A lone histidine, on a loop just past the end of a helix, sits between the hydrophobic and acidic side chains of this site. The target is an Imm5 domain-containing immunity protein from Actinomycetes, possibly just one domain of it, and the binder is a nanobody. All structures and binding outcomes here are predictions, with no experiment behind them.

Target: MDNKNATADAIKIGRIEVASDARGILTLKRRTQIWETMLNSWGRSKFYYQLMYLQINSVHHVHTIWDRTFPEDPGVLKMLELAQLVMEEKVDSEWAINSAFKFTQKLDTTIPQNMTYSPALFVADAAAGTVVLAAHRDMTDIVTDPIDDDDELAPEGFYPSYQCASAAAGGMNWMPVDQVNVEARRAFWMWYLDEAIPASLRN

Starting nanobody: QVQLVESGGGLVQPRGSLRLSCAASGFTFNIFKVSWYRQAPGKEREMVSTISIISGNTNYSDSVKGRFTISRDNAKNTVYLHMNSLKPEDTAVYYCNAQTLRSNPWGQGTQVTVSS

The predicted pose of the binder on its target:
């Protein structure tokens, strides 16, 4: 009872911060604190599925950004399906990771260099990242060794949800506010707090 | 940025043993494979051994099979190369390499010298 209230309270704090932040950011520090309450309230096994569902649903929420750019390529949705099969232990994790690797290598060789920070590429990277994350079945490192700021992560360490928020905004957190859609970023994080996290708690 | 730091190299007698460590620091949850490579003077860098961080599956070059063992300690973000029955031809700089979806970072290397 009180443990489940801790997650609701952490979500409320996150909403206040996102609403007032000039850049529309939900910080990694705040997301990690929410995740810590989920781990503490539901345990390691449940937390794995909650976190994975949260990341996969973040990509689902923005997949149309990819679809508009590449309407004939189901690659993003296929990566999300693959991540779910890894979670359900219905496919070999090594095979799945290799498939995600091949998908990202294809992007590097077929997408023009000037699209490196394209919103569609952020969505594709997020989708491939869910496959690798699903294969890492012990998620405790995420909350026991926290990083406060998404900008401190190397690109290969970005969480899928951050990449999705950046896709919605048209740019990463370090971009000036007049070069990104701040309100789209804010709306993504409000959806994350109001809908995605509560849904992940139901399994 | 992911950083890899090798350690455990040194001078050892033939038929001796060493354990190399490759410690990953920074944001390591996207690493899914780690490999050891080596480069002897005047030679090209060659693969020695690889391990999946996810499954623990291992692979070895023919020159080290039966003598070297690669292992992992995911709690410490560290991969080990236990080298037994060392020969002068094992003398090289040993490098670790990590595989992520977008990059292949390398460590700076550690020297192993097997005296003749």
């Amino acid at each position: 009872m009180d443990n489940k209230n801790a997650t609701a309270d952490a979500i409320k704090i996150g909403r206040i911060e996102v609403a007032s932040d000039a850049r529309g950011i939900l910080t990694l520090k705040r997301r990690t604190q929410i995740w810590e309450t989920m781990l503490n309230s539901w345990g390691r096994s449940k937390f794995y599925y909650q976190l994975m569902y949260l990341q996969i649903n973040s990509v689902h929420h923005v997949h149309t950004i990819w679809d508009r750019t590449f309407p004939e390529d189901p690659g993003v949705l296929k990566m999300l399906e693959l991540a779910q099969l890894v979670m359900e232990e219905k496919v070999d994790s090594e095979w799945a990771i290799n498939s995600a690797f091949k998908f990202t290598q294809k992007l590097d060789t077929t997408i023009p260099q000037n699209m490196t920070y394209s919103p569609a590429l952020f969505v594709a990277d997020a989708a491939a990242g869910t496959v690798v994350l699903a294969a890492h079945r012990d998620m405790t490192d995420i909350v026991t060794d926290p990083i406060d700021d998404d900008d401190e992560l190397a690109p290969e360490g970005f969480y899928p949800s951050y990449q999705c928020a950046s896709a919605a905004a048209g740019g990463m957190n370090w971009m000036p506010v007049d070069q990104v859609n701040v309100e789209a970023r804010r709306a993504f994080w409000m959806w994350y707090l109001d809908e995605a996290i509560p849904a992940s708690l139901r399994n | 940025q992911v950083q890899l730091v090798e350690s455990g190299g040194g001078l050892v007698q033939p038929r001796g043993s060493l354990r190399l460590s490759c410690a990953a620091s920074g944001f390591t949850f996207n690493i899914f494979k780690v490999s050891w490579y080596r480069q002897a003077p005047g030679k090209e860098r060659e693969m020695v051994s690889t391990i999946s961080i996810i499954s623990g599956n291992t692979n070895y070059s023919d020159s080290v099979k039966g003598r070297f063992t690669i292992s992992r300690d995911n709690a410490k973000n560290t991969v080990y190369l236990h080298m037994n029955s060392l020969k002068p031809e094992d003398t090289a700089v040993y490098y670790c390499n990590a595989q992520t979806l977008r990059s292949n970072p390398w460590g700076q290397g550690t020297q192993v010298t097997v005296s003749s």

Numbering runs sequentially along each chain, with no antibody scheme. Every substitution is in the nanobody, and each mutant is built on and compared with the best design so far, the incumbent.

The binder with Phe32Tyr and Ile54Thr is predicted to be a much weaker hit than the starting design. Originally, Phe32 in CDR1 rests against the target's Ile97 and Phe101, while Ile54 in CDR2 touches target Ile97, Ala135 and His136. The mutant has no reliable pose. Both substitutions bring a hydroxyl to a largely nonpolar surface, where shedding water may be costly.

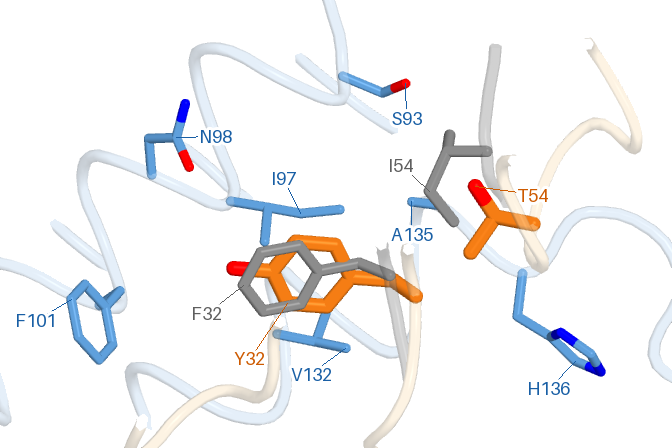
Ile54Thr and Phe32Tyr near target Ile97, Phe101 and His136, with old side chains gray, new ones orange and target residues blue. In every panel, a dashed line is a polar contact in that particular model; the text goes by what most predictions agree on, which may be fewer bonds.

Together, Ile54Ser and Gln99Glu severely compromise predicted affinity, and no convincing complex emerges. Serine offers little to replace isoleucine's packing, and glutamate puts a charge where CDR3's Gln99 lies against the target's Phe101. Either could be responsible.

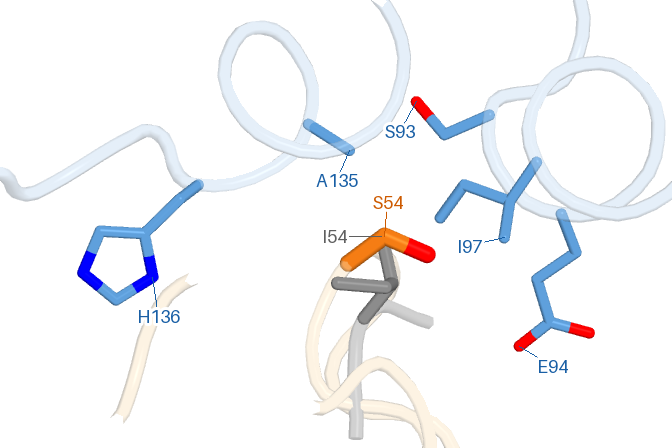
Ile54Ser beside target Ile97, Ala135 and His136.

After Phe27Val and Arg102Lys, the modelled binder holds the target more tightly than the incumbent does. In CDR1, Val27 keeps target Leu153 and trades Ile147 for Gly157. In CDR3, Lys102 preserves arginine's salt bridges to target Asp108 and Asp125, and neighboring Ser103 gains contact with target Glu156. The smaller side chains may let the loops settle better, though the contacts don't single out a cause. Both substitutions carry forward.

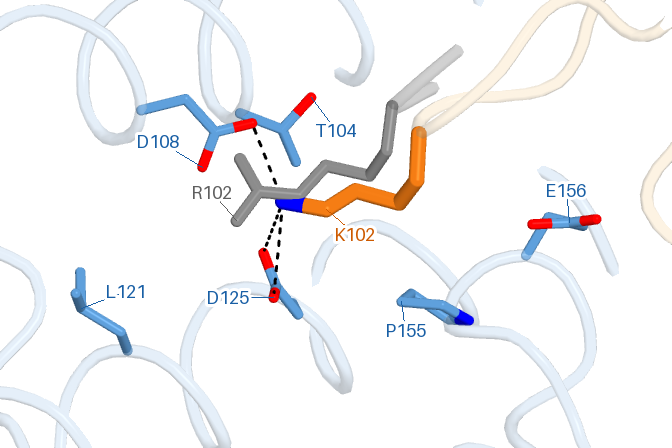
Arg102Lys with target Asp108, Asp125 and Glu156.

Computationally, the mutant carrying Phe32Trp and Gln99Val binds very unfavorably compared with the incumbent. There, Phe32 leans on target Ile97 and Gln99 only grazes target Phe101. The mutant's placement is uncertain, so crowding by the larger indole ring is only a guess.

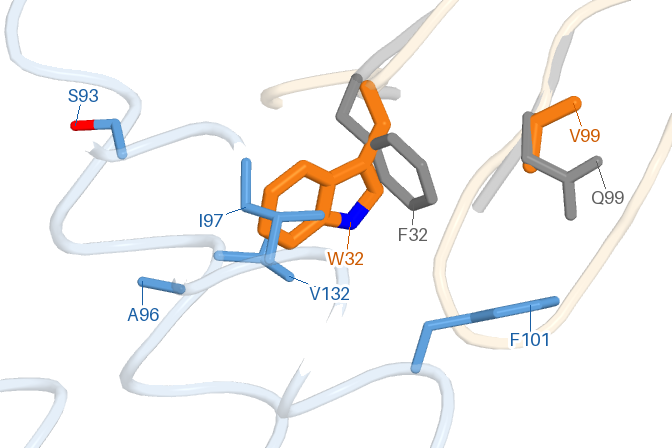
Phe32Trp and Gln99Val laid onto the earlier pose, near target Ile97 and Phe101.

If we introduce Ser52Thr and Leu101Asn, the prediction is far looser binding, without a dependable pose. CDR2's Ser52 hydrogen-bonds to target Glu94, which threonine could in principle also do. CDR3's Leu101 nestles among target Ala100, Phe101, Ala128 and Val132. A polar amide suits that greasy pocket poorly, making asparagine the likelier culprit.

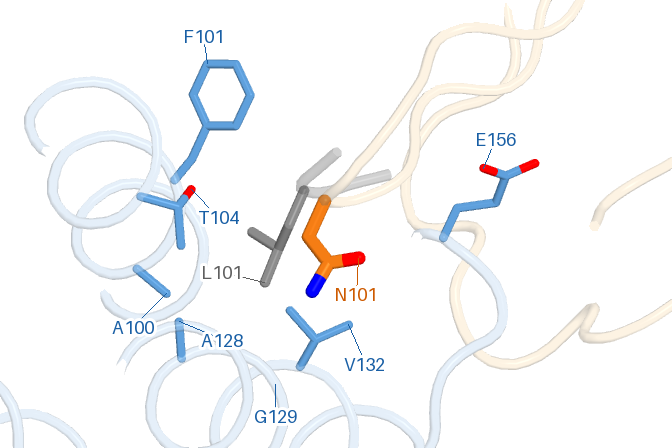
Leu101Asn overlaid on the earlier pose, among target Ala100, Phe101, Ala128 and Val132.

The binder with Ile54Ser and Lys102Arg is a much weaker predicted hit than the incumbent and cannot be placed with confidence. Arginine already bridges the target's Asp108 and Asp125 in the starting design, so suspicion falls mainly on losing Ile54's packing against target Ile97, Ala135 and His136.

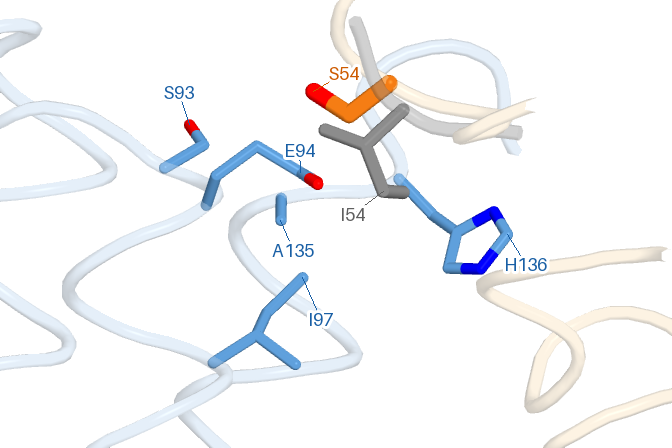
Ile54Ser superimposed on the earlier pose, near target Ile97, Ala135 and His136.

Thr100Tyr with Lys102Arg sharply compromises computed affinity. Thr100 in CDR3 lies against target Glu156, and a tyrosine ring may not fit there, whereas arginine at least retains the charge at 102. With no trustworthy pose, that remains an inference.

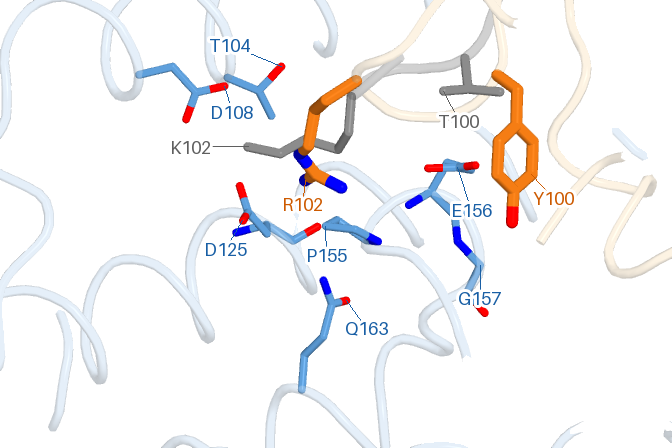
Lys102Arg and Thr100Tyr laid onto the earlier pose, with target Asp108, Asp125 and Glu156.

After Ser52Thr and Ser103Leu, the binder is expected to hold on far more loosely than the incumbent. The serines hydrogen-bond to target Glu94 and Glu156, respectively. Leucine cannot make such a side-chain bond, and threonine's extra methyl could disturb one, but the modelled complex is too uncertain to tell.

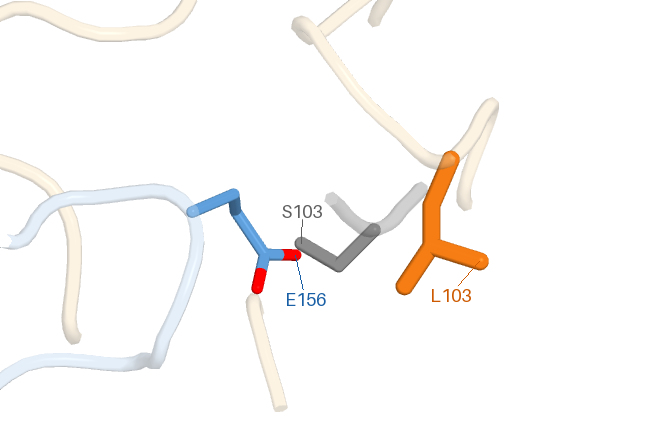
Ser103Leu next to target Glu156.

In the calculations, the mutant carrying Phe32Leu and Ile54Ser binds very unfavorably relative to the incumbent and finds no settled pose. Both original side chains touch the target's Ile97, so shrinking them together plausibly leaves that helix poorly covered.

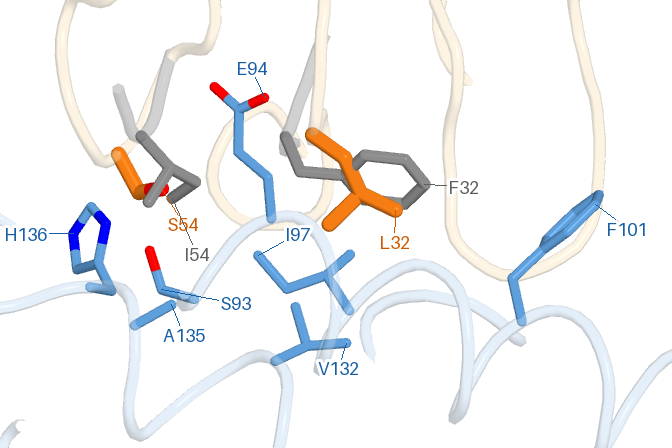
Ile54Ser and Phe32Leu around target Ile97, Phe101 and His136.

If we introduce Asn30Met and Ile54Tyr, we see much tighter predicted binding. In CDR1, Met30 gives up asparagine's hydrogen bond to the backbone of target Glu156 and packs against target Val132. Tyr54 retains isoleucine's packing partners and adds a hydrogen bond to target His136.

The surroundings adjust too. The backbones of binder Phe29 and Ile31 lose their hydrogen bonds to that histidine, while Phe29 now packs against it. Binder Phe32 regains target Phe101, and the backbone of framework Val2 bonds to target Glu156. Better nonpolar coverage plus a well-placed hydroxyl could explain the gain, and the pair becomes part of the incumbent.

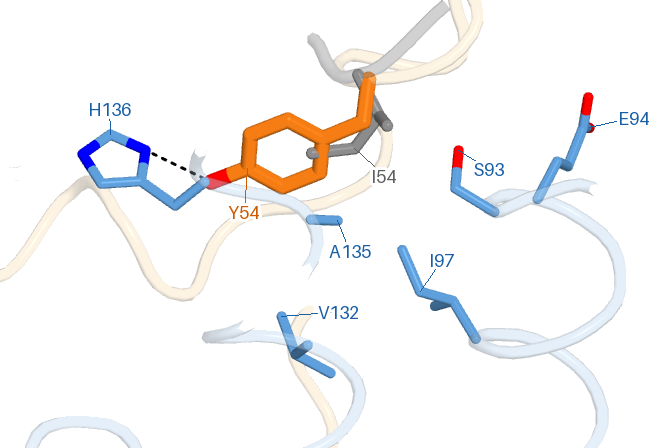
Ile54Tyr with target Ile97, Val132, Ala135 and His136.

The binder with Phe29Tyr and Tyr54Arg is predicted to be a far weaker hit than the incumbent, with no credible pose. Phe29 sits among target Leu133, His136, Ile142 and Tyr159, where an added hydroxyl might be buried unpaired. Arginine, meanwhile, replaces Tyr54's ring with a flexible, charged chain over mostly nonpolar surface.

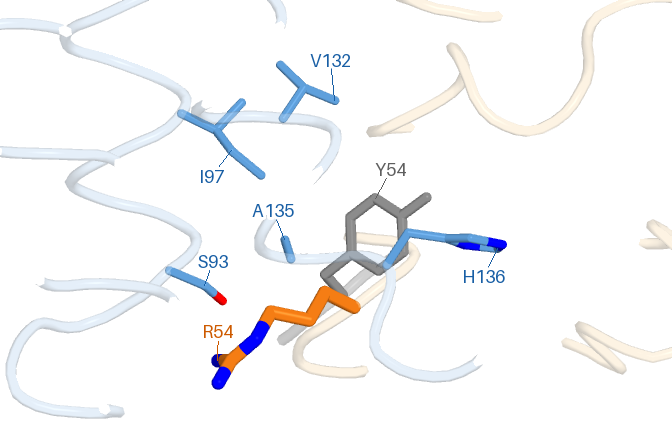
Tyr54Arg overlaid on the earlier pose, beside target Ile97, Ala135 and His136.

Tyr54Phe and Ser55Arg greatly compromise modelled affinity. Phe54 keeps the ring's packing but loses the hydrogen bond to target His136. In the same loop, Arg55 abandons serine's hydrogen bond and packing with target Glu94 for a salt bridge to target Asp92. Apparently a new charge pair does not repay these losses, though we can't apportion the damage.

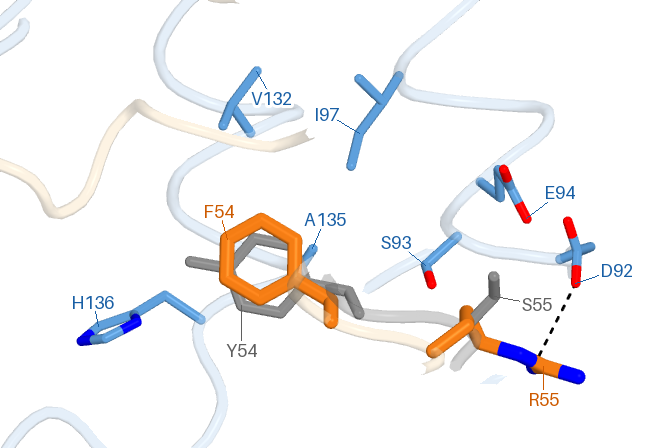
Tyr54Phe and Ser55Arg near target Asp92, Glu94, Ile97 and His136.

After Tyr54Leu and Ser103Pro, the predicted grip is much looser than the incumbent's, and the binding geometry is unresolved. Leucine cannot reproduce tyrosine's bond to target His136, and proline may distort CDR3 where Ser103 meets target Glu156.

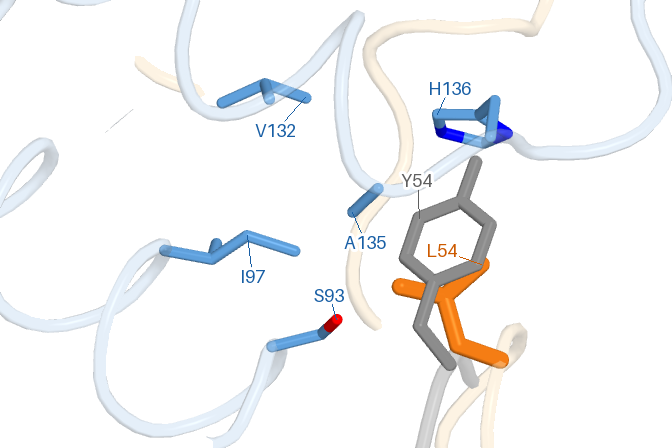
Tyr54Leu facing target Ile97, Ala135 and His136.

Computationally, the mutant carrying Phe29Asp and Leu101Thr binds very poorly next to the incumbent. Phe29 normally contacts target Leu133 and Tyr159, among others, and Leu101 fills the pocket by target Phe101 and Val132. No firm pose results, as one might expect when both hydrophobic anchors become small and polar.

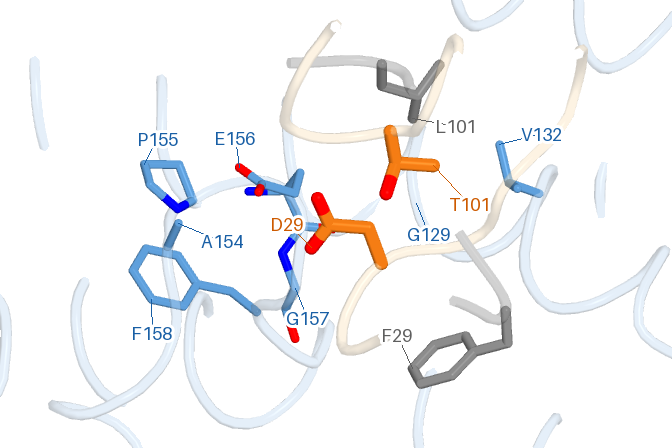
Leu101Thr and Phe29Asp laid onto the earlier pose, near target Val132, Glu156 and Gly157.

If we introduce Tyr54Thr and Lys102Trp, the model gives far looser binding. Thr54 still touches target Ile97, Ala135 and His136, but without the hydrogen bond. Trp102 likewise keeps lysine's packing on target Asp125, Pro155 and Glu156, yet forfeits the salt bridges to Asp108 and Asp125. Touching the same residues seems insufficient once the polar partnerships are gone.

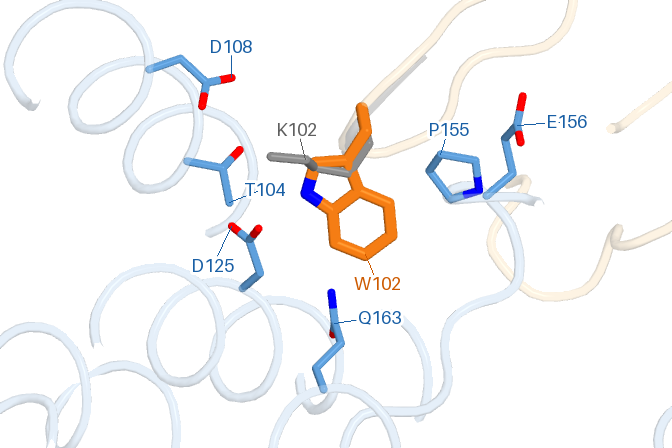
Lys102Trp among target Asp108, Asp125, Pro155 and Glu156.

The binder with Gly26Ile and Ser103Arg is a stronger predicted hit than the incumbent. Gly26 in CDR1 makes no lasting contact, whereas Ile26 reaches target Ile147 and Leu153, the patch that Phe27 covers in the starting design. Arg103 keeps target Glu156 and adds Pro155, through packing with no salt bridge seen. Binder Phe29 exchanges target Ile142 for Val132, and Met30 picks up target Glu156 and Gly157. The extra buried surface probably helps, and both substitutions stay.

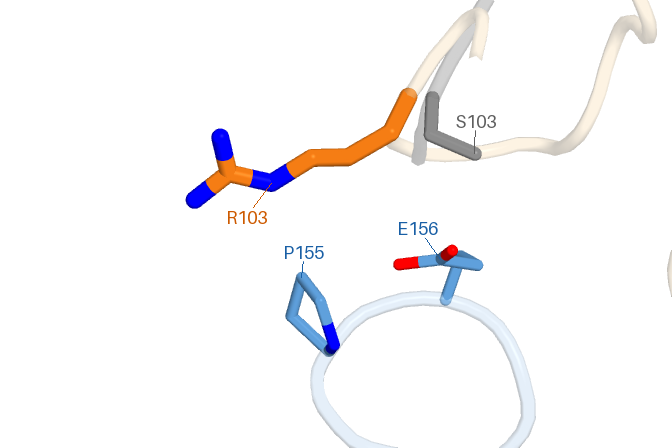
Ser103Arg alongside target Pro155 and Glu156.

Phe29Pro with Lys102Arg compromises predicted affinity. Pro29 keeps target Leu133, His136 and Tyr159 but swaps Val132 for Ile142. Arg102 maintains the salt bridges while losing lysine's packing on target Asp125, and binder Met30 lets go of target Glu156. Much of the interface survives, so thinner packing may account for the decline.

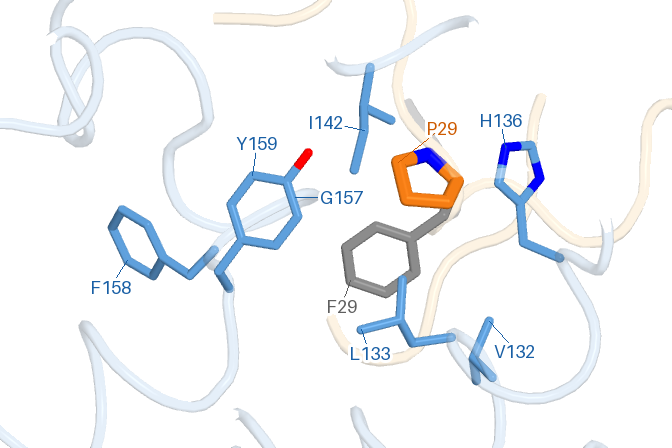
Phe29Pro with target Val132, Leu133, His136, Ile142 and Tyr159.

After Ile26Pro and Tyr54Ser, the binder is computed to hold on far more loosely than the incumbent. Pro26 retains target Leu153 but loses Ile147. Ser54 touches only target Ala135, surrendering Ile97 and all contact with His136. Binder Phe32 also leaves target Phe101, and Asn57 in CDR2 loses its hydrogen bond to target Glu94, suggesting that the loosening spreads beyond the substituted positions.

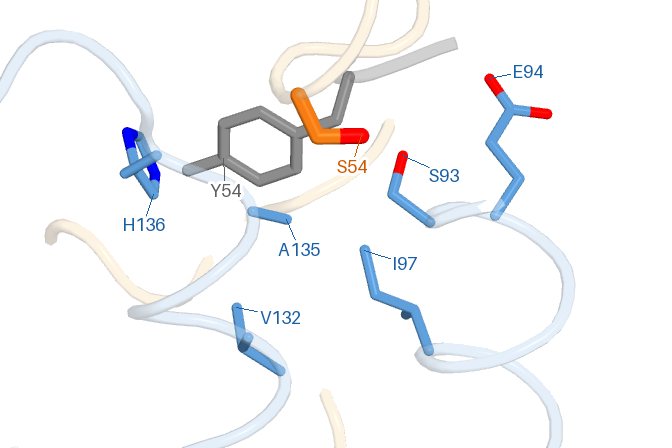
Tyr54Ser near target Glu94, Ile97, Ala135 and His136.

The best design overall therefore carries Gly26Ile, Phe27Val, Asn30Met, Ile54Tyr, Arg102Lys and Ser103Arg. It has a confidently modelled interface and is predicted to bind far better than the starting nanobody.

Its sequence: QVQLVESGGGLVQPRGSLRLSCAASIVTFMIFKVSWYRQAPGKEREMVSTISIYSGNTNYSDSVKGRFTISRDNAKNTVYLHMNSLKPEDTAVYYCNAQTLKRNPWGQGTQVTVSS

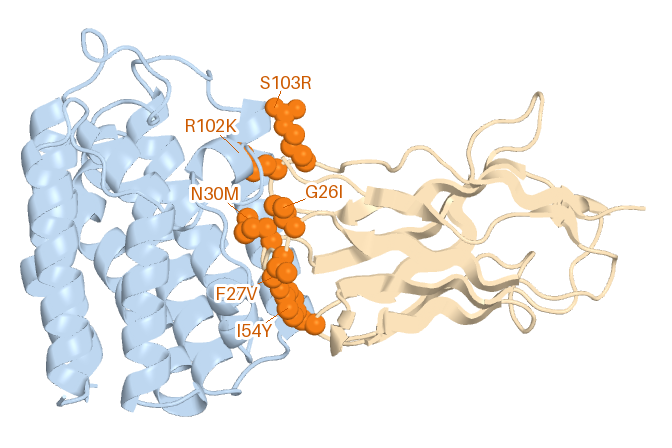
The whole final complex, with the target pale blue, the binder pale orange and side chains that differ from the start as orange spheres.

Because substitutions come in pairs, preferences at individual positions are inferences. The predictions favor a hydrophobic center: binder Leu101 in the pocket of target Ala100, Phe101, Ala128 and Val132, Phe32 against target Ile97 and Phe101, and Phe29 against target Leu133, His136 and Tyr159. At binder position 54 they favor tyrosine, which both covers target Ile97 and hydrogen-bonds to His136.

Around that center, they favor a positive charge at binder position 102, preferably lysine, for target Asp108 and Asp125, and small polar residues at 52, 55 and 57 for target Glu94. The best design also covers the target's loop-rich edge, with Ile26 on Ile147 and Leu153, a compact Val27 beside it, and Met30, Thr100 and Arg103 along Glu156.

The models argue against making the hydrophobic anchors small or polar, resizing Phe32, or putting proline into these binder loops. They also discourage giving up the charge at 102 or the hydroxyl at 54, even when the replacement still touches the same target residues.